The target is an ABM domain-containing protein from Actinomycetes.

Target sequence: MSTSQQIRGTARITIHEGRLEEFRRLAARCVEIVRAEEPGTLEYAFYLDADGTHWLVHERYRDSAAGLEHMDNIGALMEELSQVCTMTGEVCGTPSPELRAALEAGGVTVYEPADSAW

Starting nanobody, numbered sequentially along the chain: QVQLVESGGGLVQPGGSLRLSCAASGITSDRYISGWYRQAPGKQRELVARSFFRTITEYADSVKGRFTISRDNDKSTVYLQMNSLKPEDTAVYYCNIILIDFETNTTTESWGQGTQVTVSS

Folding the sequences together gives this model.
């Protein structure tokens, strides 16, 4: 699988006071959608700190079309999530024009490849 | 083939409202990016509003709070509600749709022929 087309993302999540259970329920629904509908999502992993107040999500997509498909699939859930947490995010890769425009409109910073050990 | 027809333009006084419609035919799915662009005489075409599927919307700074993009998928129609119109909004307005086929990773971009909006006292 070529890594030159892959899109990597990180979401940083702060849970609103008293809203952790609702966040967990919404996050579980996102995971189910990815499993059922997104063969192009290569990584979709949730991590949390000791008290569950801050979460990270690591995302990896086969290509820009897979990233766009994920955005379309979870769009309604993202609206619900915005009521229970604050999210910021970054993306690494070289997204297509359509994906880049969507990321920028959503406030996601895009980082281009520079140097790597491999 | 996708065809786009805009309607709803016209002459309006400053402070007035218009609703533009973009009727799409030949659309095969709801999985598209839609937008409104405008071009005033002597100027380059500029983005006014864009909707990425049904979730993320983007507006030019000059129209934020005054314009709203929306869609009705049952009618295959994209709208632009324009409120508090100013003379600077005078332009030909164009509808744009980009269909995305996620299996083939292909896009098909379509444009309408435009509708004139004139804001004049």
């Amino acid at each position: 699988m070529s890594t030159s087309q892959q899109i990597r993302g990180t979401a940083r999540i702060t849970i609103h006071e008293g809203r952790l259970e609702e966040f967990r329920r919404l996050a579980a629904r996102c995971v189910e959608i990815v499993r059922a509908e997104e063969p192009g999502t290569l990584e979709y992993a949730f991590y949390l700190d000791a008290d569950g107040t801050h979460w990270l999500v690591h995302e990896r997509y086969r290509d820009s079309a897979a990233g766009l498909e994920h955005m379309d699939n979870i769009g309604a859930l993202m609206e619900e999530l915005s009521q229970v947490c604050t999210m910021t995010g970054e993306v690494c890769g070289t997204p297509s024009p359509e994906l880049r425009a969507a990321l920028e409109a959503g406030g996601v910073t895009v980082y281009e490849p520079a140097d790597s050990a491999w | 083939q996708v065809q786009l027809v805009e309607s709803g333009g016209g002459l309006v006084q400053p402070g007035g409202s218009l609703r533009l419609s973009c009727a799409a035919s030949g659309i095969t799915s709801d999985r598209y990016i839609s937008g409104w662009y405008r071009q005033a005489p002597g100027k380059q075409r500029e983005l006014v509003a864009r909707s990425f599927f049904r979730t993320i919307t983007e507006y030019a700074d000059s129209v934020k709070g005054r314009f709203t993009i929306s869609r009705d998928n049952d009618k295959s129609t994209v709208y632009l509600q324009m409120n508090s119109l100013k003379p600077e909004d005078t332009a030909v307005y164009y509808c744009n749709i980009i269909l995305i086929d996620f299996e083939t990773n292909t896009t098909t971009e379509s444009w309408g022929q435009g509708t004139q909006v004139t804001v004049s006292s």

Every structure here is computed, and every effect on binding is a judgment from a model's assessment of the interface, with nothing measured.

## Round 1: Phe52

We begin with leucine in place of Phe52, in the binder's CDR2, and the predicted loss is large. The phenylalanine rests against Ala101, Ala102 and Ala105 on a target helix. With leucine, the model cannot place the binder reliably. Alanines offer a low, nonpolar surface, which a flat ring probably covers better than a branched chain. The starting design remains our baseline.

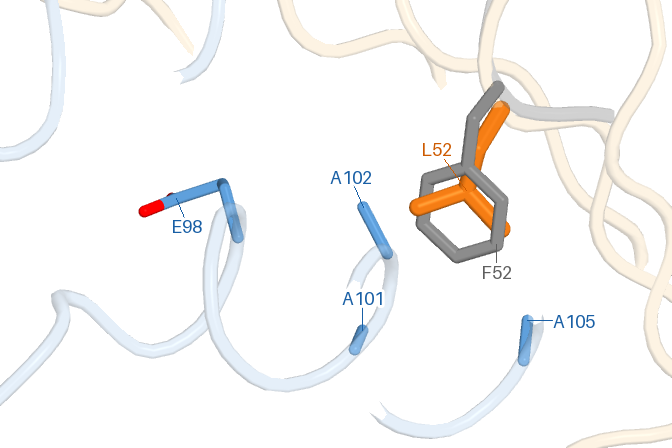
Leucine in place of Phe52 near target Ala101, Ala102 and Ala105, with the old side chain gray, the new one orange and target residues blue. Dashes in these pictures mark polar contacts in a single prediction; the text goes by what most predictions agree on, which may be fewer bonds.

## Round 2: Phe102

Tyrosine in place of Phe102, in CDR3, is predicted to weaken binding. The phenylalanine lies against target Ala65, Leu68 and Glu69. With tyrosine the binder sits differently: the residue meets Pro39, Gly40 and Arg62, and hydrogen bonds to Glu69 and the Gly40 backbone. The added hydroxyl may favor polar partners at the expense of the original packing. We keep the baseline.

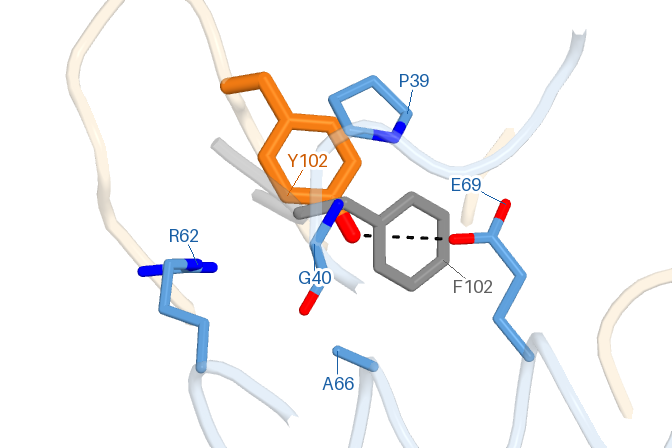
Tyrosine in place of Phe102 near target Pro39, Gly40, Arg62 and Glu69, with the old binder laid onto the new pose.

## Round 3: Arg54

With glycine in place of Arg54, in CDR2, predicted binding is essentially unchanged. The arginine only grazes target Asp72, and glycine makes no lasting contact. Opposite charges may look like a useful pair, but this one seems to contribute little. The edit is not carried forward.

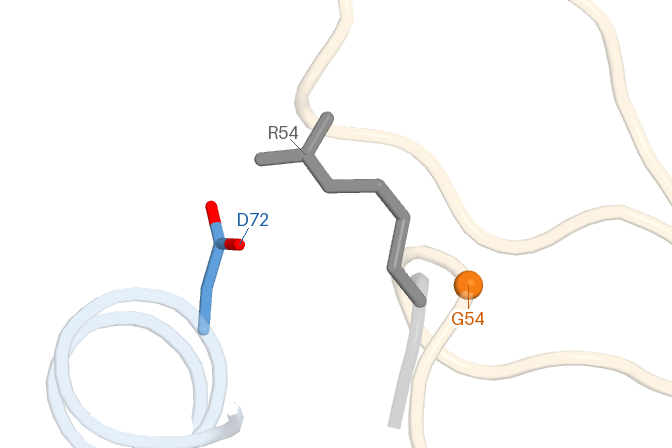
Glycine in place of Arg54, shown with target Asp72.

## Round 4: Arg50

Glutamine in place of Arg50, also in CDR2, is expected to make a weaker binder. Both side chains just brush target Ala101, so the contacts do not explain the difference. Arginine stays.

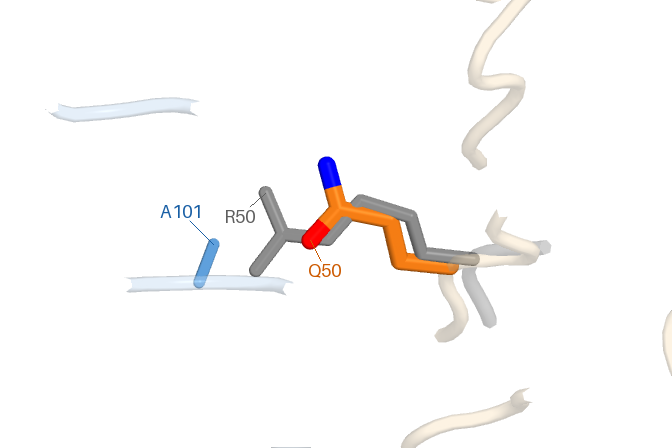
Glutamine in place of Arg50, shown with target Ala101.

## Round 5: Phe52

Methionine in place of Phe52 is predicted to weaken binding sharply. The ring's contacts with target Ala101, Ala102 and Ala105 give way to an uncertain pose. Methionine is nonpolar and flexible enough to adapt to many surfaces, so oily character alone appears insufficient here. The baseline holds.

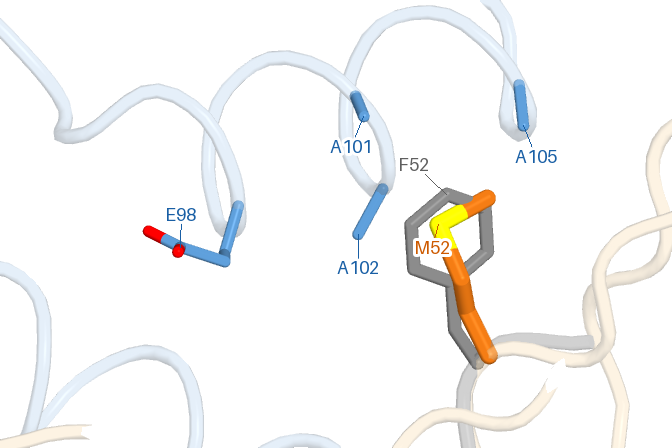
Methionine in place of Phe52 near target Ala101, Ala102 and Ala105.

## Round 6: Phe52

Now we try serine in place of Phe52, and we get a large predicted loss. No dependable binding arrangement emerges. Small and polar, serine would presumably leave bare the target alanines that phenylalanine covers. We set it aside.

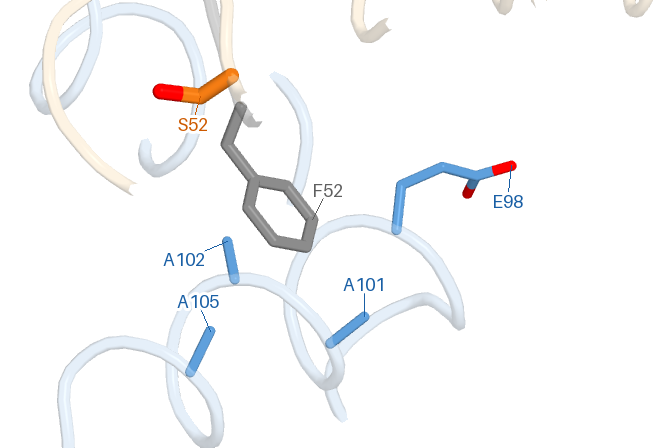
Serine in place of Phe52, laid onto the earlier pose beside target Ala101, Ala102 and Ala105.

## Round 7: Arg31 and Asn105

Glutamine in place of Arg31, together with lysine in place of Asn105, is expected to give a much weaker binder. In the baseline, Arg31 of CDR1 forms salt bridges with target Glu69 and Asp72 and a hydrogen bond with Asn73. Asn105 of CDR3 leans on target Ala65.

The variant has no trustworthy pose. Removing a positive charge from that acidic patch is a plausible cause, but the lysine could also be responsible. Neither edit is kept.

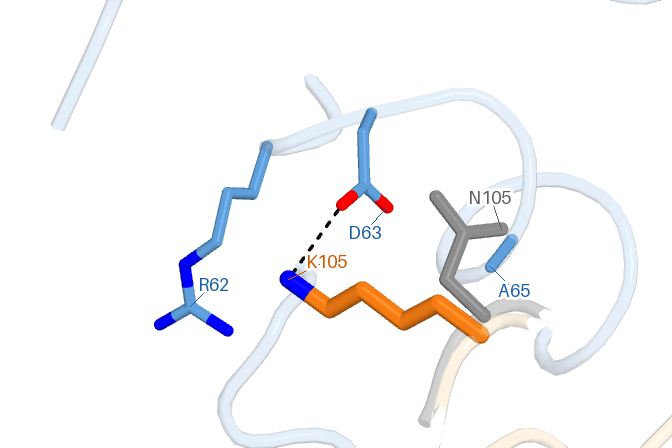
Lysine in place of Asn105 near target Arg62, Asp63 and Ala65.

## Round 8: Arg50 and Phe102

This round puts leucine in place of Arg50 and tryptophan in place of Phe102, and predicted binding falls steeply. Arg50 scarcely reaches target Ala101, while Phe102 sits on Ala65, Leu68 and Glu69. After the edits, the model cannot settle on a complex. Tryptophan may be too bulky, but replacing Arg50 already brought a predicted loss in round 4, so we cannot assign the blame. Both are dropped.

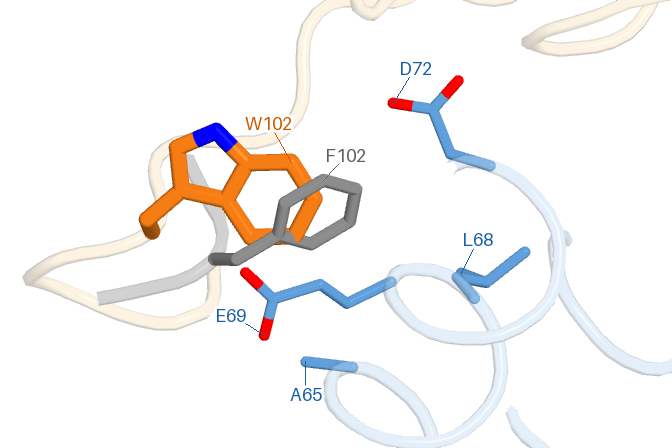
Tryptophan in place of Phe102, laid onto the earlier pose beside target Ala65, Leu68, Glu69 and Asp72.

## Round 9: Ile56

Leucine in place of Ile56, in CDR2, is predicted to strengthen binding. Isoleucine touches target Ala105, whereas leucine extends across Ala102, Ala105 and Gly106. Elsewhere, binder Ile98 now meets target Glu98, and binder Asn105 gains a hydrogen bond to Asp63.

The two side chains are isomers, but leucine branches farther from the backbone, which probably helps it reach over this shallow stretch of helix. This design becomes the baseline.

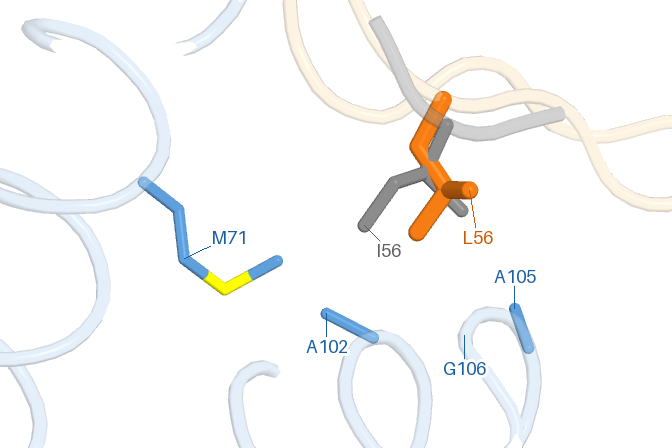
Leucine in place of Ile56 near target Ala102, Ala105 and Gly106.

## Round 10: Arg54 and Thr107

Serine in place of Arg54, combined with serine in place of Thr107, brings a predicted gain. Position 54 has no persistent target contact before or after. In CDR3, Thr107 only skims target Glu98, while Ser107 hydrogen bonds to it. Binder Asn105 also settles against Asp63.

Without threonine's methyl group, the hydroxyl may turn more freely toward the glutamate. That is an attractive explanation, but neither edit is tested alone. Both enter the baseline.

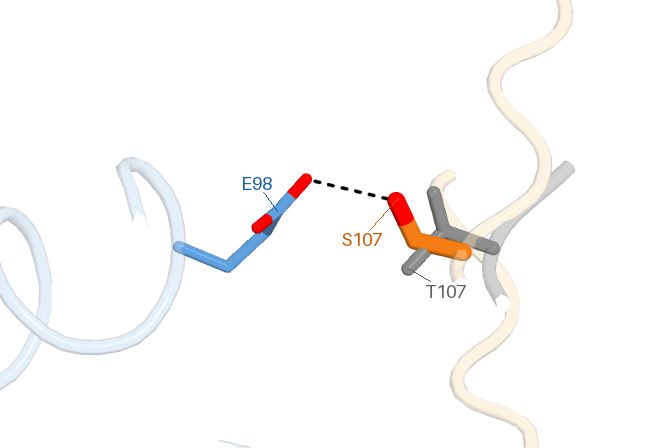
Serine in place of Thr107, shown with target Glu98.

## Round 11: Phe102

For lysine in place of Phe102, the prediction is far weaker binding. Phenylalanine's packing on target Ala65, Leu68 and Glu69 is lost to an unreliable pose. You might expect lysine to pair with Glu69, but the neighboring alanine and leucine are nonpolar and probably make poor surroundings for a charge. We leave the baseline alone.

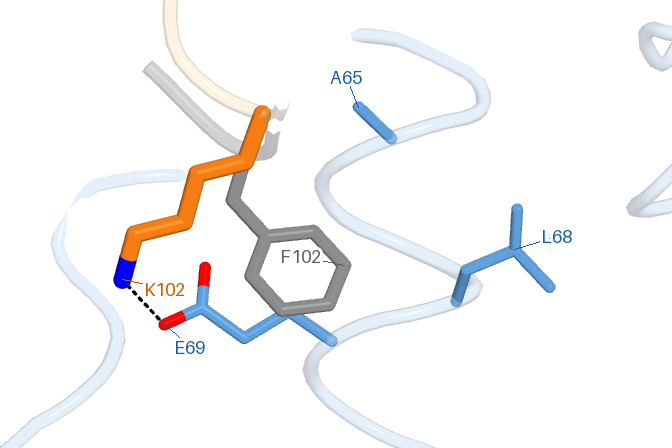
Lysine in place of Phe102 near target Ala65, Leu68 and Glu69.

## Round 12: Phe52

Histidine in place of Phe52 is expected to be a weaker binder than the baseline. The new ring still contacts target Ala101 and Ala102 but loses Ala105. Binder Leu56 picks up Ala102, a contact that comes and goes between models.

Unlike leucine, methionine and serine, histidine preserves a recognizable complex. This suggests that a flat ring matters, and that a smaller, more polar one does only part of the job. Phenylalanine stays.

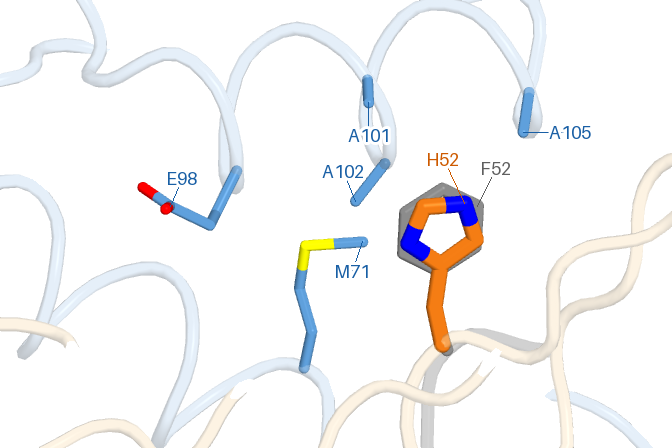
Histidine in place of Phe52 near target Ala101, Ala102 and Ala105.

## Round 13: Thr55 and Leu56

Serine in place of Thr55 and methionine in place of Leu56 leave predicted binding about level. Thr55 rests on target Gly75, while serine only lightly touches Met71 and Gly75. Methionine keeps leucine's contacts with target Ala105 and Gly106 and adds Ala102. A small loss and a small gain might cancel, or both edits might be neutral. Neither is adopted.

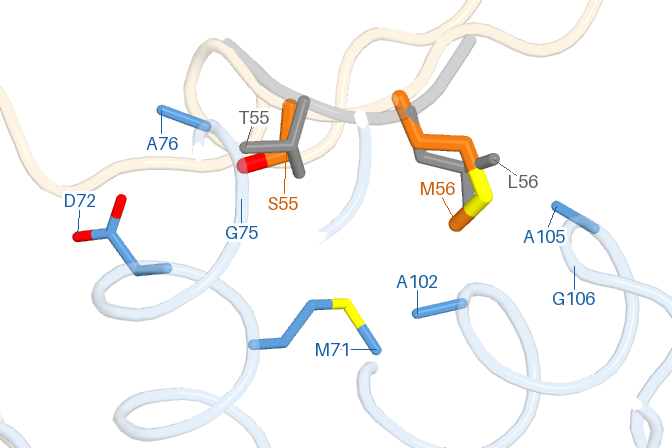
Serine in place of Thr55 and methionine in place of Leu56, near target Met71, Gly75, Ala102, Ala105 and Gly106.

## Round 14: Phe102 and Asn105

Leucine in place of Phe102, along with tyrosine in place of Asn105, gives a large predicted loss. In the baseline, Phe102 covers target Ala65, Leu68 and Glu69, and Asn105 nestles against Asp63 and Ala65, hydrogen bonding to the Ala65 backbone.

The variant cannot be positioned with any certainty. A bulky tyrosine could disrupt the asparagine's close polar fit, but this pair cannot tell us how leucine alone would fare. The baseline stands.

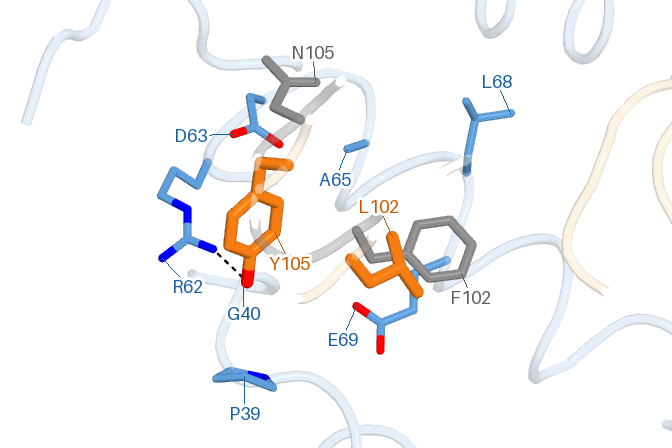
Leucine in place of Phe102 and tyrosine in place of Asn105, near target Asp63, Ala65, Leu68 and Glu69.

## Round 15: Phe52

With arginine in place of Phe52, we expect a far weaker binder. The model finds no convincing pose. Arginine does have a flat end, but it is charged and sits on a long, flexible chain, probably a poor match for the target alanines under the phenyl ring. We discard the edit.

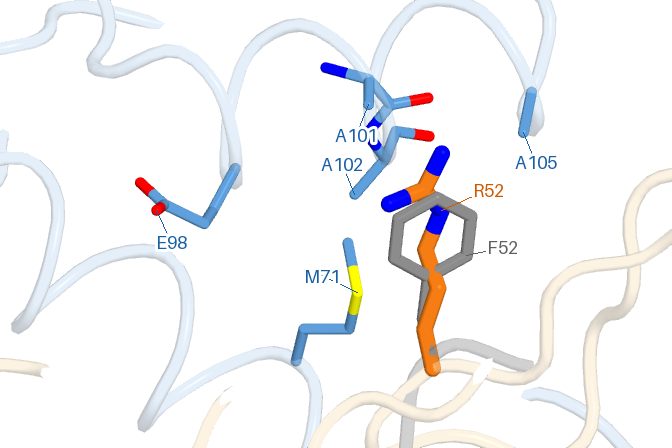
Arginine in place of Phe52, laid onto the earlier pose beside target Glu98, Ala101, Ala102 and Ala105.

## Round 16: Ile100

Arginine in place of Ile100, in CDR3, is predicted to weaken binding greatly. The isoleucine fits against target Leu68 and Glu98, and without it the binder's placement becomes doubtful. Despite the nearby glutamate, the likely need here is nonpolar packing against Leu68, which a long, charged side chain would disturb. Isoleucine is retained.

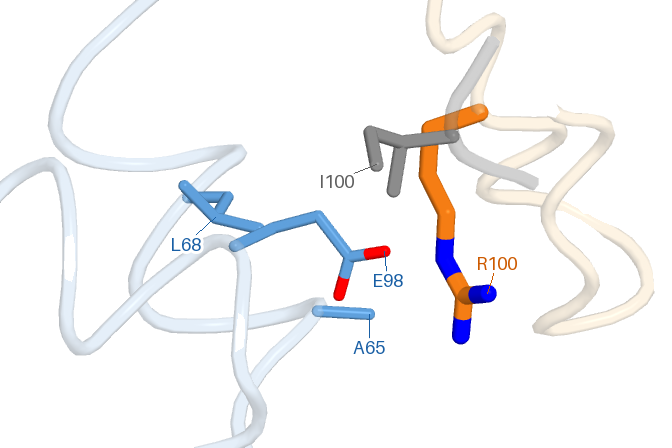
Arginine in place of Ile100, laid onto the earlier pose beside target Ala65, Leu68 and Glu98.

## Round 17: Phe102

Valine in place of Phe102 is expected to yield a stronger binder. Valine keeps the contacts with target Ala65 and Glu69, gives up Leu68, and makes a hydrogen bond from its own backbone to Arg62. Binder Arg31 also gains packing against Glu69 and a hydrogen bond to that residue's backbone.

A compact, nonpolar side chain may let the loop sit closer and leave Arg31 more room. That would fit the predicted losses with the larger, more polar tyrosine and lysine. Valine joins the baseline.

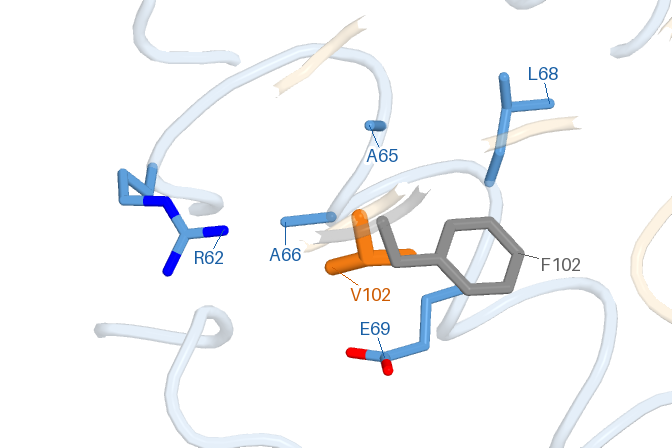
Valine in place of Phe102 near target Arg62, Ala65, Leu68 and Glu69.

## Round 18: Phe53

Arginine in place of Phe53, in CDR2, produces a heavy predicted loss. The phenylalanine lies against target Leu68 and Asp72, and the variant has no well-defined pose. Arginine could in principle pair with Asp72, but it probably cannot replace the ring's cover of Leu68, and binder Arg31 already engages that aspartate. We keep the baseline.

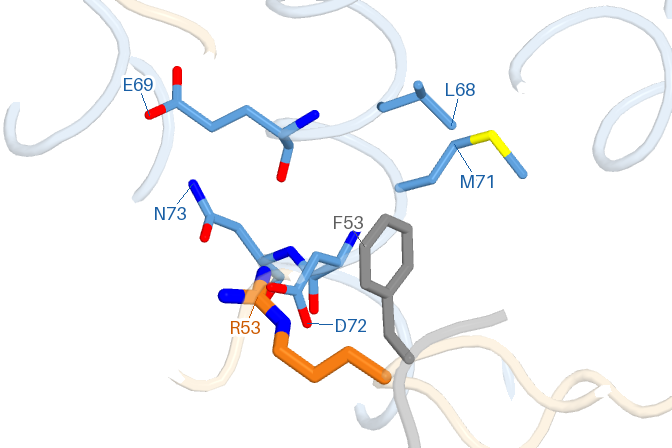
Arginine in place of Phe53, laid onto the earlier pose beside target Leu68, Glu69 and Asp72.

## Round 19: Phe53 and Ile98

Isoleucine in place of Phe53, paired with asparagine in place of Ile98, is predicted to weaken binding severely. Phe53 contacts target Leu68 and Asp72, and binder Ile98, in CDR3, rests against target Glu98. With both changed, the model offers no credible arrangement. Losing the ring, making position 98 polar, or both could be the cause. Neither edit is kept.

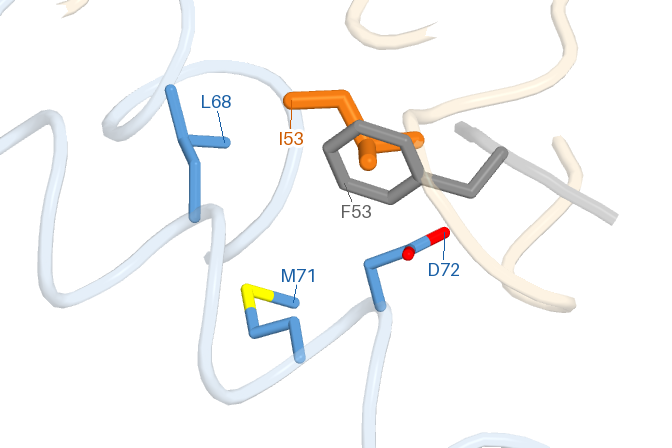
Isoleucine in place of Phe53 near target Leu68, Met71 and Asp72.

## What this target wants

The best design is the baseline from round 17, which differs from the start at Ser54, Leu56, Val102 and Ser107. It is expected to be a much stronger binder than the starting nanobody, and its interface is modelled with confidence.

Final sequence: QVQLVESGGGLVQPGGSLRLSCAASGITSDRYISGWYRQAPGKQRELVARSFFSTLTEYADSVKGRFTISRDNDKSTVYLQMNSLKPEDTAVYYCNIILIDVETNTSTESWGQGTQVTVSS

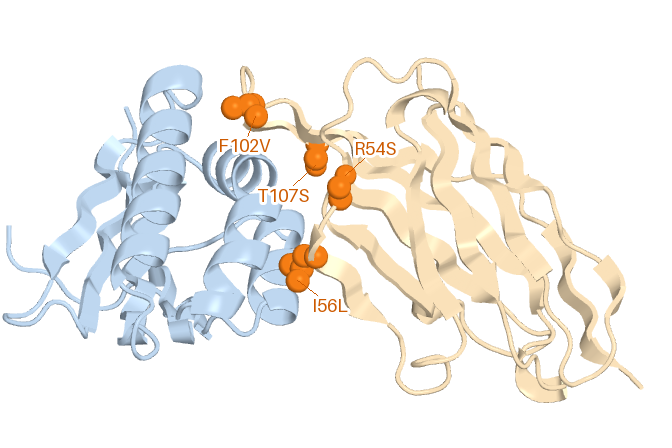
The final complex, with the target pale blue, the binder pale orange and the side chains that differ from the start as orange spheres.

The predictions favor a binder that covers two helical patches. On the target's Ala101 to Gly106 stretch, they favor phenylalanine at binder position 52 and leucine at 56, with Glu58 also touching target Ala105. Nearby, binder Ile33 and Ile98 rest against target Glu98, and Ser107 hydrogen bonds to it.

On the target's Ala65 to Gly75 stretch, they favor nonpolar cover from binder Phe53, Ile100 and a compact Val102, with Thr55 against Gly75. Binder Arg31 supplies a positive charge for Glu69 and Asp72, and Asn105 a small polar group for the Ala65 backbone, though these two were only changed alongside other edits. Position 54 appears tolerant, while Arg50 is worth keeping despite its faint contact.

The predictions argue against replacing Phe52, against tyrosine at 102, and against putting a positive charge at binder position 52, 53, 100 or 102, even with an acidic target residue close by. The predicted gains come from designs that refine the fit with modest, uncharged side chains and leave the rings at 52 and 53 in place.